# Fitting a minibinder to a deazaflavin-dependent oxidoreductase

How can one small protein complement a surface that mixes greasy leucines and aromatic rings with basic side chains and an exposed loop backbone? Burying nonpolar surface is favorable, but every polar group taken out of water needs a new partner. This is the problem posed by our target, a nitroreductase family deazaflavin-dependent oxidoreductase from Actinomycetes.

Target sequence: MSTSSTPPATGTPAVESAGRGRLRLQTAVDAAMRALLRSPLHRLLSAKLMIVTVVGRKTGRVYPNPVGYAESDGALLVGTAAGWRRNLRAGEPVRITWRGRERLADWEVISGEDEIAEPYRIILTQNPTHGRFAGIGLDADGNVEREQLRAAIGRGTVVVRLRPRSMR

Starting binder: DEEERELARIIIFVAYSIQIILDEIYEKNPDKLSEEVKRLYKKIRDEFSKIYEEYEYNYGDDDD

Predicted structure:
């Protein structure tokens, strides 16, 4: 009984070149975001959109995340269901790009319906675009719609409160 | 896939920025907009809301 040999089917990786192109796309997007924030529209966009830059807890890679926000009493409030917040490290500040400047900020994650209702009301008042995206609105009395907030919490919504550190 | 998540962040940045601008225009001058333009605005708004929902549910985790 003789065995026949079959040559292996091997592809040459064009995937490495495509992967490198996508990494350069990430760099180009970061540059485009910075340029947009410097445009004549910068006051409008920078009042409602910023970047929170985290370091992956497993990969060690740097991840810039565009987020909607609101300002309250020296703090920046971010409503999010996204997983980037799990890379925030206890005892370490987070890097933000806020109103065109890089800053370090202390952070706190606020969870639970009663705890995030007032922070979320502030977010929705200052950034109604976020409310449309998150499916959370205000009721007739100007308070957060609790059923909608509760549904968002079920999808993982929290509030991240950021306190930019003093430059002085 | 990290490359797919990176593209999703690009899409969300663009969509969020565009929607902020459109919401500002719509809210400041609703009486100057034709019914056709209002209909296009609502259509875009509805599509961007769907994209944002999908992003948060499927692509929001940077490290896992």
């Amino acid at each position: 009984m003789s065995t026949s040999s079959t040559p292996p089917a091997t592809g040459t990786p064009a995937v490495e070149s495509a992967g490198r192109g996508r990494l350069r796309l990430q760099t180009a997007v970061d540059a485009a975001m910075r340029a947009l924030l410097r445009s004549p529209l910068h006051r409008l966009l920078s009042a409602k959109l910023m970047i929170v830059t985290v370091v992956g807890r497993k990969t060690g890679r740097v991840y810039p995340n565009p987020v909607g926000y609101a300002e309250s009493d020296g703090a920046l409030l971010v409503g999010t269901a996204a997983g980037w917040r799990r890379n925030l490290r206890a005892g370490e500040p987070v890097r933000i790009t806020w109103r065109g400047r890089e800053r370090l900020a202390d952070w706190e994650v606020i969870s639970g319906e009663d705890e995030i209702a007032e922070p979320y009301r502030i977010i929705l008042t200052q950034n109604p675009t976020h409310g449309r995206f998150a499916g959370i609105g205000l009721d007739a009395d100007g308070n957060v719609e609790r059923e909608q907030l509760r549904a968002a919490i079920g999808r993982g919504t929290v509030v991240v409160r950021l306190r930019p550190r003093s430059m002085r | 896939d990290e490359e797919e998540r990176e593209l999703a962040r690009i899409i969300i940045f663009v969509a969020y920025s565009i929607q902020i601008i459109l919401d500002e225009i719509y809210e400041k001058n609703p009486d100057k907009l034709s019914e056709e333009v209002k209909r296009l605005y609502k259509k875009i708004r509805d599509e961007f809301s769907k994209i944002y929902e999908e992003y948060e549910y499927n692509y929001g985790d940077d490290d896992d």

The binder has 64 residues, forming two helices and an acidic tail. Every structure and binding outcome here is computed rather than measured. Each variant is built on the incumbent, the best design so far, and its changes are dropped unless predicted binding improves.

## The helices and the tail

The first variant puts threonine in place of Arg45 and proline in place of Phe48, both in binder helix 2. The arginine lies against the like-charged target Arg132, and the phenylalanine against target Phe133. Engineered into the starting design, the pair loosens predicted binding. Both new residues keep those neighbors, but the binder shifts and its Glu27 loses a salt bridge to target Arg132. Proline, lacking an amide hydrogen, may distort the helix.

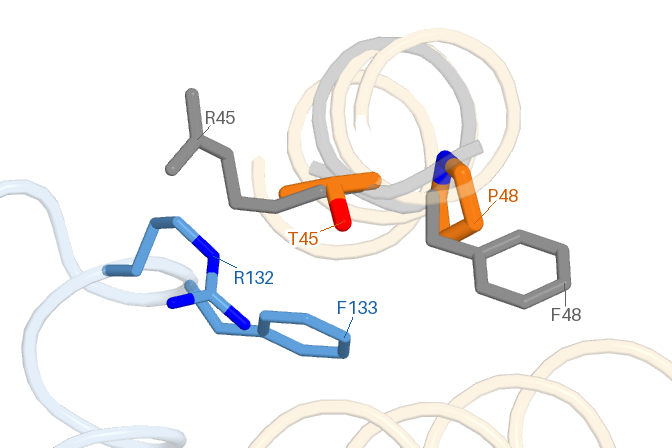
Threonine and proline (orange) in place of binder Arg45 and Phe48 (gray), with target Arg132 and Phe133 (blue). These views use one predicted model apiece and draw its polar contacts as dashes; the text goes by what most predictions agree on, which may be fewer bonds.

Next come arginine in place of Ile20 and tryptophan in place of Asp64. Ile20, in helix 1, nestles among target Leu44, Leu45, Lys48, Leu49 and Thr129, while the terminal aspartate has no lasting partner. Carrying both, the binder forms a predicted interaction far weaker than the incumbent's. No reliable complex emerges, but a positive charge plausibly fares badly among leucines and beside a lysine.

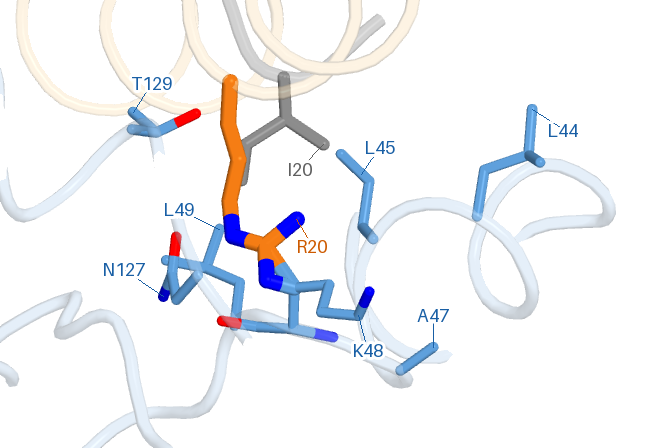
Arginine in place of binder Ile20, with target Leu44, Leu45, Lys48 and Leu49.

Now take leucine in place of Ile20, in that same leucine-rich patch, with isoleucine in place of Glu47, a helix 2 residue without a steady target contact. Basically, the pair pushes predicted binding upward, and this variant becomes the incumbent. Leu20 touches target Leu45, Lys48, Leu49 and Thr129, while Ile47 finds no partner. The contacts do not explain the gain, though leucine's greater helix propensity may contribute.

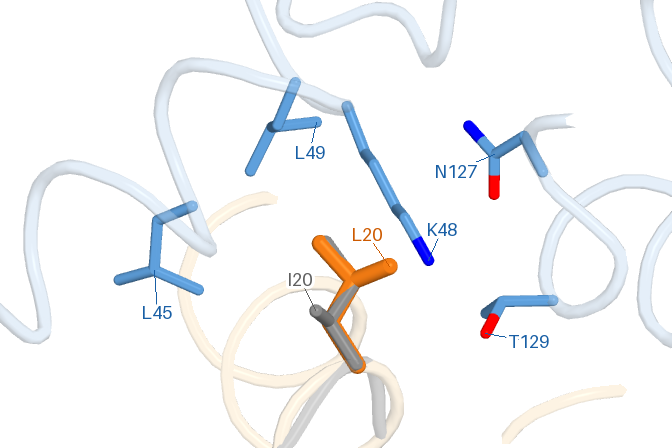
Leucine in place of binder Ile20, with target Leu45, Lys48, Leu49 and Thr129.

Consider methionine in place of Tyr16, phenylalanine in place of Tyr52 and tyrosine in place of Asp62. Tyr16, in helix 1, touches target Leu49, Gly68, Thr129 and Phe133 and hydrogen-bonds to Asn127. Tyr52, in helix 2, meets target Phe133, and the tail's Asp62 hydrogen-bonds to target Tyr63 and Asn65. For this variant, predicted affinity falls. Tyr62 adds contacts with target Val54, Arg57 and Asn87, but Met16 gives up target Asn127 and Phe133, a loss that may outweigh them.

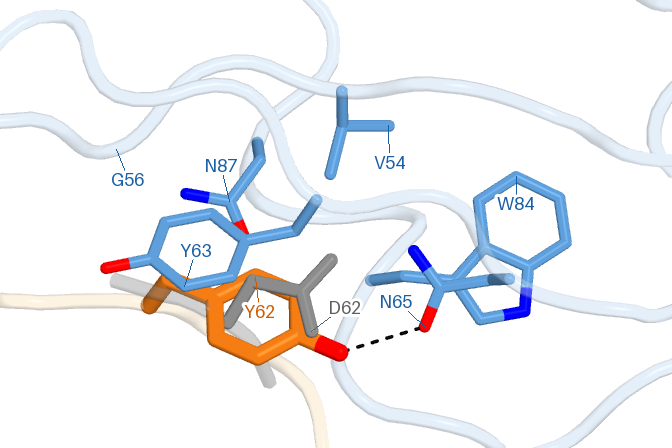
Tyrosine in place of binder Asp62, with target Val54, Tyr63, Asn65 and Asn87.

Another variant has methionine in place of Ile12, which only grazes target Pro66, and phenylalanine in place of Leu20, which sits against target Leu45 and Leu49. Built into the incumbent, these changes greatly loosen modelled binding. Met12 makes no steady contact, while Phe20 keeps leucine's neighbors and adds target Asn127. The contacts alone do not account for the drop; the rigid ring may fit awkwardly.

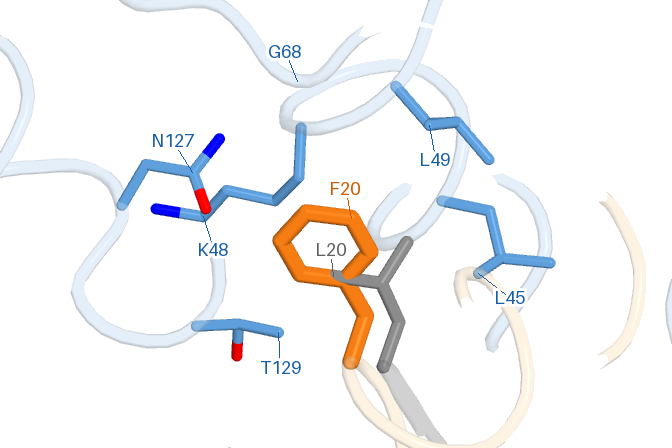
Phenylalanine in place of binder Leu20, with target Leu45, Leu49, Asn127 and Thr129.

Glutamate in place of Leu20 alters the same patch, here alongside asparagine in place of Asp63, which hydrogen-bonds to the backbone of target Arg57, Lys58 and Thr59. With these changes, the binder's computed interaction is weaker than the incumbent's. The binder shifts, Glu20 leaves the leucines to bond with target Ser46, and Asn63 lets go of the loop. A carboxylate is probably a poor match for the nonpolar patch.

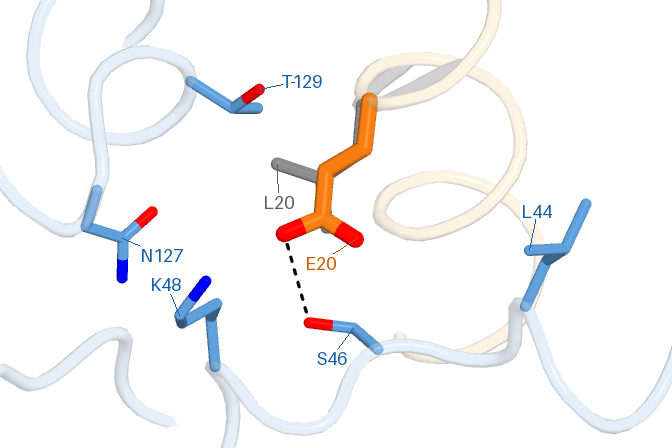
Glutamate in place of binder Leu20, with target Ser46, Lys48 and Thr129.

Next are glutamine in place of Tyr41, asparagine in place of Asp61 and serine in place of Asp63. Tyr41, in helix 2, brushes target Arg132, Asp61 forms a salt bridge with target Arg86, and Asp63 holds the target loop around Lys58. In short, the trio pushes predicted binding steeply downward. The binder cannot be placed with confidence. Removing two negative charges beside a basic surface is one plausible cause.

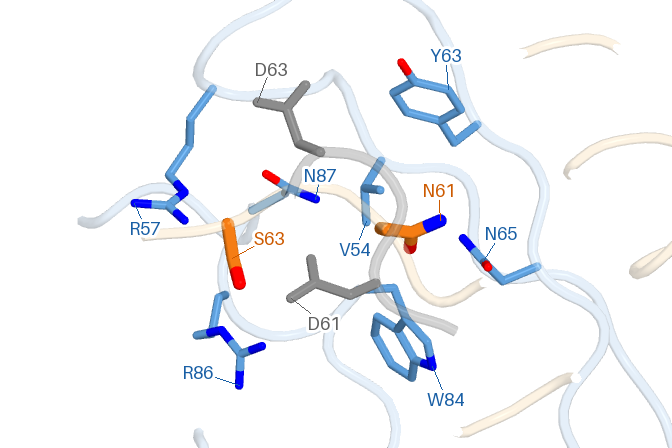
Asparagine and serine in place of binder Asp61 and Asp63, with target Arg57, Arg86 and Asn87.

## The nonpolar face, from target Leu41 to Phe133

This variant places tyrosine in place of Phe13 and valine in place of Leu20. Both old helix 1 residues touch target Leu49, and the phenylalanine also rests on target Pro66. Predicted affinity falls relative to the incumbent. Tyr13 keeps target Pro66 and Val20 picks up target Leu44, but neither reaches Leu49. Poorer cover of that target leucine may be the cost.

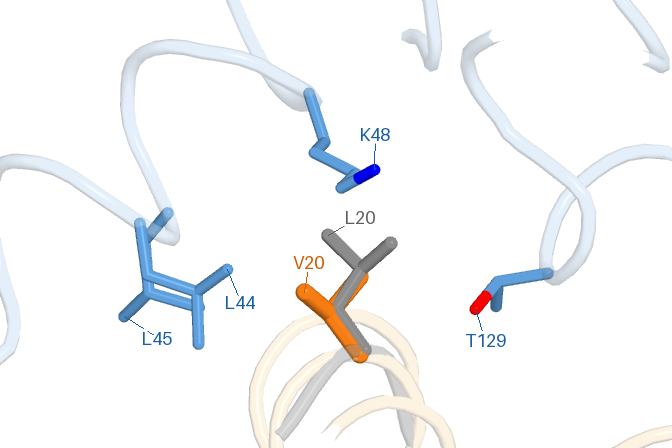
Valine in place of binder Leu20, with target Leu44, Leu45, Lys48 and Thr129.

Also in helix 1, take leucine in place of Gln19 and valine in place of Ile21. The glutamine spans target Thr129 and Phe133, and the isoleucine meets target Leu41. Introduced into the incumbent, the changes loosen predicted binding. Leu19 retains only target Phe133, while Val21 still touches Leu41. Losing a polar neighbor for the target threonine, or trimming nonpolar surface, could each matter.

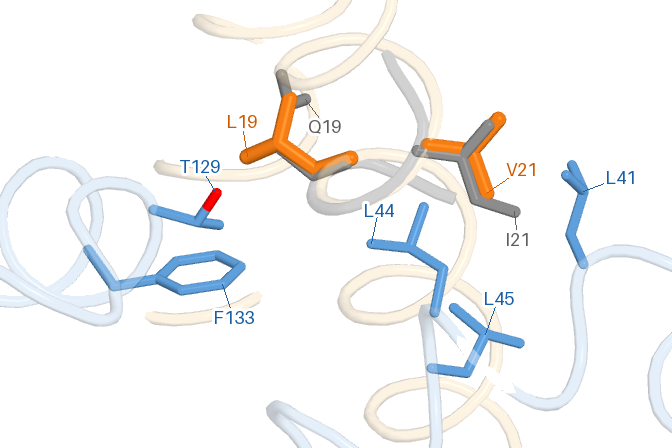
Leucine and valine in place of binder Gln19 and Ile21, with target Leu41, Thr129 and Phe133.

Methionine in place of Phe13 and glycine in place of Leu20 again change two residues that flank target Leu49. Carrying them, the binder is expected to interact far more weakly than the incumbent. There is no trustworthy arrangement to inspect. Glycine offers no side chain and destabilizes helices, and methionine lacks a flat ring, so both packing and fold may suffer.

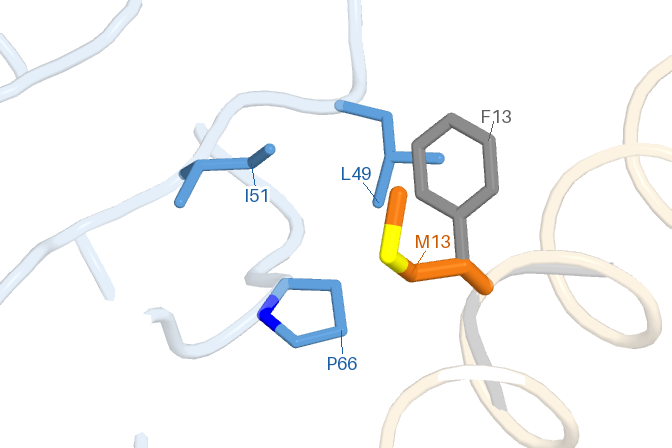
Methionine in place of binder Phe13, with target Leu49, Ile51 and Pro66.

Three changes follow: alanine in place of Ser17, aspartate in place of Glu24 and phenylalanine in place of Tyr52. The old residues touch target Leu45, Leu44 and Phe133, respectively. Basically, the set pushes computed binding downward. All three contacts survive, so they offer no explanation, although binder Asp61, off in the tail, loses its salt bridge to target Arg86.

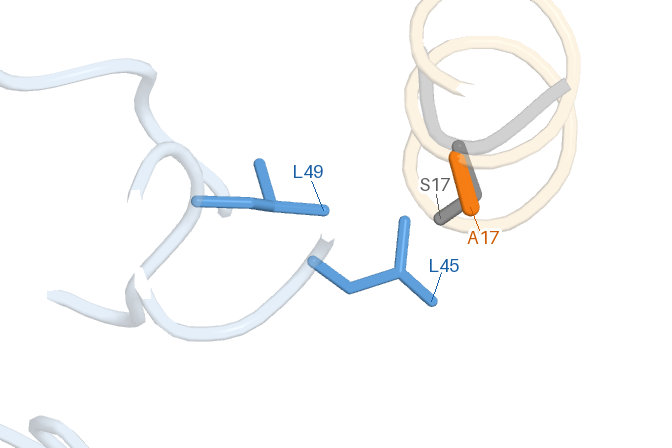
Alanine in place of binder Ser17, with target Leu45 and Leu49.

Now consider isoleucine in place of Phe13, leucine in place of Gln19 and histidine in place of Phe48. Between them, the old residues cover target Leu49, Pro66, Thr129 and Phe133. For this variant, predicted affinity falls sharply. The binder shifts, Ile13 loses target Leu49, and Leu19 merely skims target Thr129, while His48 stays on target Phe133. Thinner packing along helix 1 is a likely contributor.

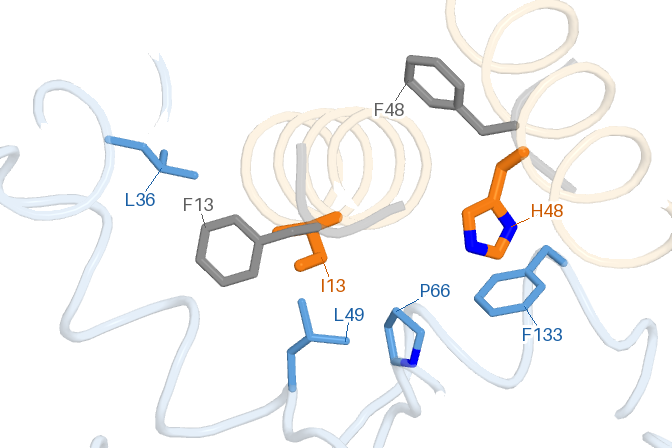
Isoleucine and histidine in place of binder Phe13 and Phe48, with target Leu49, Pro66 and Phe133.

## The target's loops and neighboring helices

The next variant combines asparagine in place of Phe48, phenylalanine in place of Tyr52 and tyrosine in place of Asp62. Both old rings lean on target Phe133, and the aspartate bonds to target Tyr63 and Asn65. Engineered into the incumbent, the changes tighten predicted binding, and all three are carried forward. Asn48 and Phe52 still meet target Phe133. Tyr62 lies against target Val54, Tyr63, Asn65 and Trp84 and keeps a hydrogen bond to Asn65, so it plausibly buries more surface without sacrificing polar contact. Phe52 and Tyr62 also appear in the earlier Met16 variant, which casts suspicion on that methionine, though position 48 differs too.

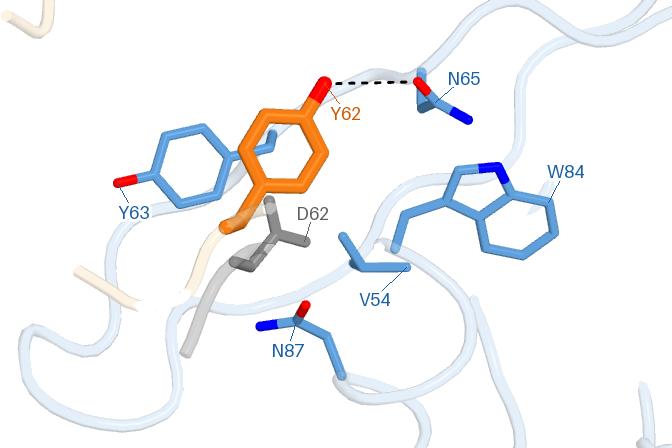
Tyrosine in place of binder Asp62, with target Val54, Tyr63, Asn65 and Trp84.

Then come threonine in place of Ser49 and asparagine in place of Asp64. The serine, in helix 2, grazes target Arg132 and Phe133, while the aspartate now bonds to the target loop from Arg57 to Thr59. Carrying both, the binder forms a stronger predicted interaction and becomes the incumbent. Thr49 settles against target Phe133, Asn64 moves to target Arg86 and Asn87, and binder Asp63 takes over the loop. The extra methyl group may improve packing, and the tail may benefit when two aspartates no longer compete for one site.

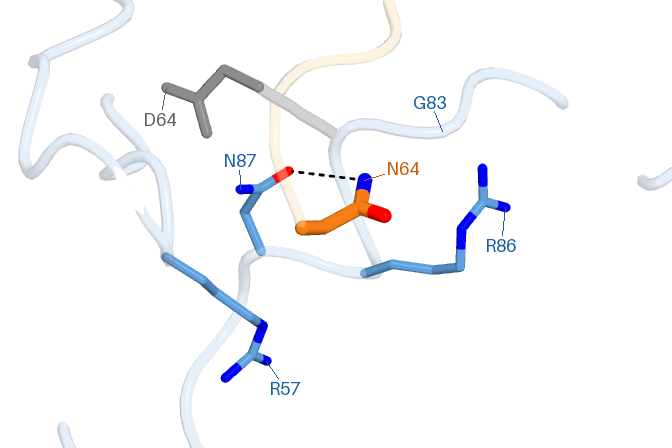
Asparagine in place of binder Asp64, with target Arg57, Arg86 and Asn87.

Take alanine in place of Ser17, beside target Leu45, with serine in place of Asp63, which hydrogen-bonds along that loop and to target Tyr63 and Asn87. Put simply, the pair pushes predicted binding downward. Ala17 keeps its neighbor, but Ser63 only touches target Arg57, and binder Asn64 loses its partners. The lost bonds are a tempting explanation, yet the two changes cannot be separated here.

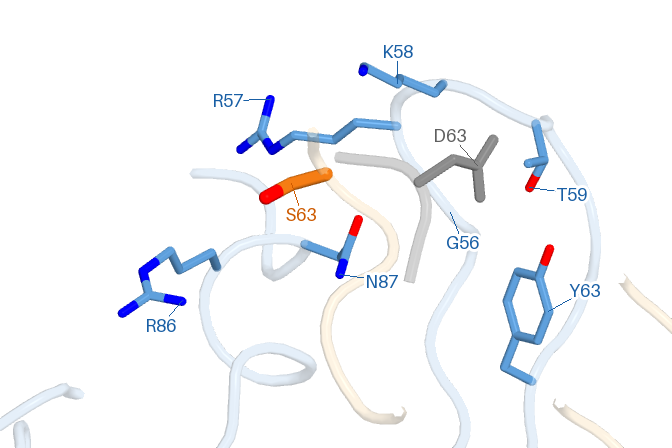
Serine in place of binder Asp63, with target Arg57, Lys58, Thr59 and Asn87.

Another variant has methionine in place of Phe52, lysine in place of Tyr57 and aspartate in place of Asn64. The phenylalanine contacts target Phe133, the tyrosine target Arg155, and the asparagine target Arg86 and Asn87. Modelled affinity falls relative to the incumbent. Met52 keeps its partner, Lys57 has none, and Asp64 returns to the target loop, while binder Glu56 loses its bonds to target Thr80 and Ala81. Lost ring packing or renewed competition in the tail could be responsible.

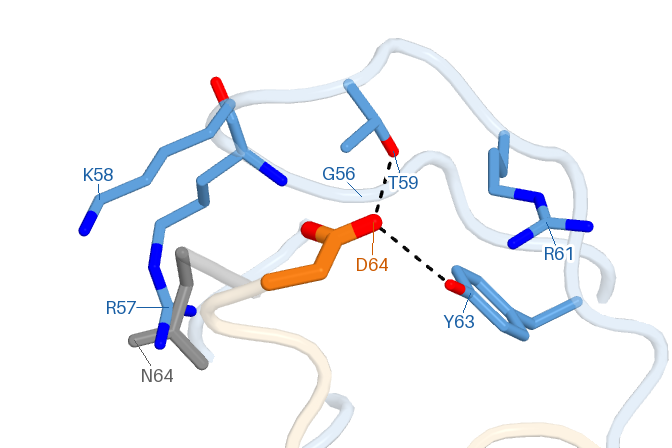
Aspartate in place of binder Asn64, with target Gly56, Arg57, Thr59 and Tyr63.

Lysine in place of Tyr57 now joins serine in place of Asp63, changing the residues that meet target Arg155 and the loop around Lys58. Built into the incumbent, the pair roughly preserves predicted binding, and the incumbent stays. Lys57 has no steady partner, and Ser63 only brushes target Asn87. Apparently neither old residue is essential, despite the aspartate's hydrogen bonds. By inference, Ala17 may be the costlier change in its earlier pairing with Ser63.

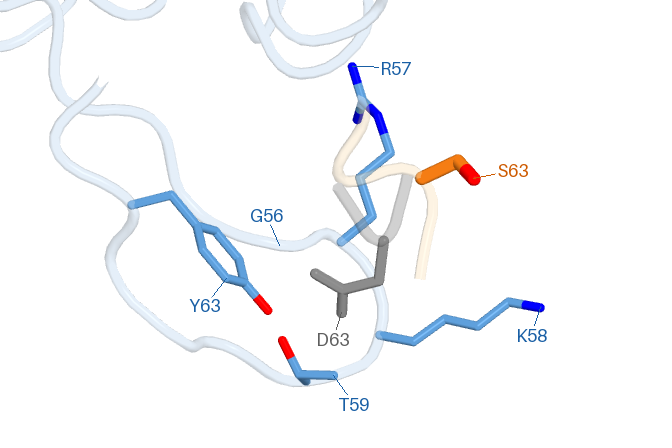
Serine in place of binder Asp63, with target Gly56, Arg57, Lys58 and Thr59.

Consider valine in place of Phe13, histidine in place of Tyr16 and glutamine in place of Asp63. Both old rings cover target Leu49, the tyrosine bonds to target Asn127, and the aspartate holds the loop. With these changes, the binder's predicted interaction is far weaker than the incumbent's. Val13 keeps only target Pro66, His16 loses target Gly68, Asn127 and Thr129, and Gln63 turns toward target Asn65. The smaller helix 1 side chains are the likelier cause, since position 63 can tolerate change.

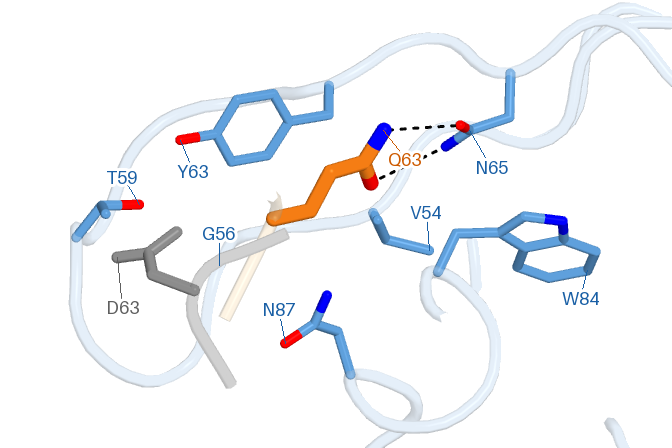
Glutamine in place of binder Asp63, with target Thr59, Tyr63, Asn65 and Asn87.

In helix 2, take histidine in place of Phe52 and aspartate in place of Glu56. The ring rests on target Phe133, and the glutamate hydrogen-bonds to target Thr80 and the Ala81 backbone. Basically, the pair pushes computed binding far downward. His52 remains on target Phe133, but Asp56 only grazes target Ala82. Aspartate is probably too short to make glutamate's bonds, and histidine may be too polar for its neighbor.

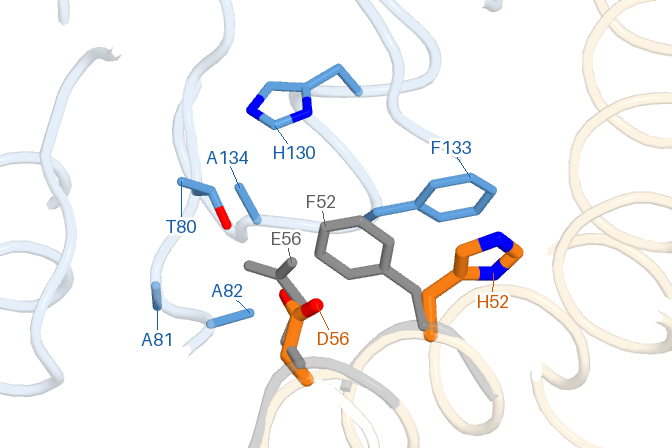
Histidine and aspartate in place of binder Phe52 and Glu56, with target Thr80, Ala81, Ala82 and Phe133.

## The whole interface

The best design carries Leu20, Ile47, Asn48, Thr49, Phe52, Tyr62 and Asn64. It is predicted to bind far better than the start, with a confidently modelled interface.

Final binder: DEEERELARIIIFVAYSIQLILDEIYEKNPDKLSEEVKRLYKKIRDINTKIFEEYEYNYGDYDN

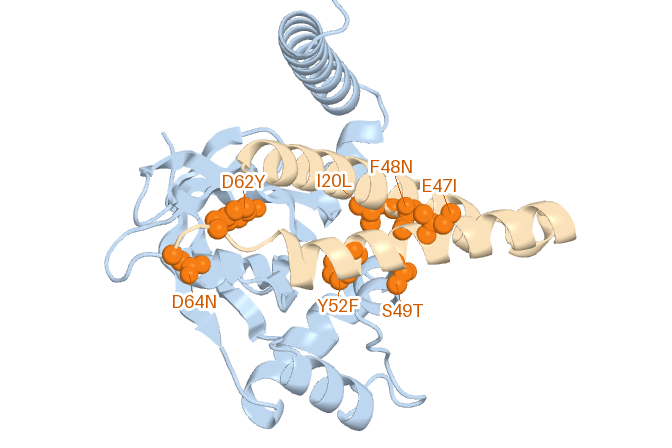
The final complex, with the target pale blue, the binder pale orange and side chains that differ from the start as orange spheres.

What does this target want? Every variant combines changes, so preferences at single positions are inferences. On binder helix 1, the predictions favor Phe13 and Tyr16 over target Leu49, with the tyrosine also bonding to target Asn127, and a medium-sized aliphatic residue, preferably leucine, at position 20. Variants with a charged, aromatic or smaller residue at 20 all fare worse. The predictions also favor retaining binder Ser17, Gln19 and Ile21, while Asp23 and Glu27, never varied, pair with target Arg132.

On helix 2, they favor surrounding target Phe133 with Asn48, Thr49 and Phe52, so position 48 need not be aromatic, and keeping glutamate's reach at 56. In the tail, they favor Asp61 beside target Arg86, a tyrosine at 62 against target Val54 and Trp84, and a neutral amide at 64. Binder Tyr57 and Asp63 look negotiable. The predictions argue against proline or glycine within the helices, smaller side chains at 13 and 16, and removing the charges at 61 and 63 together.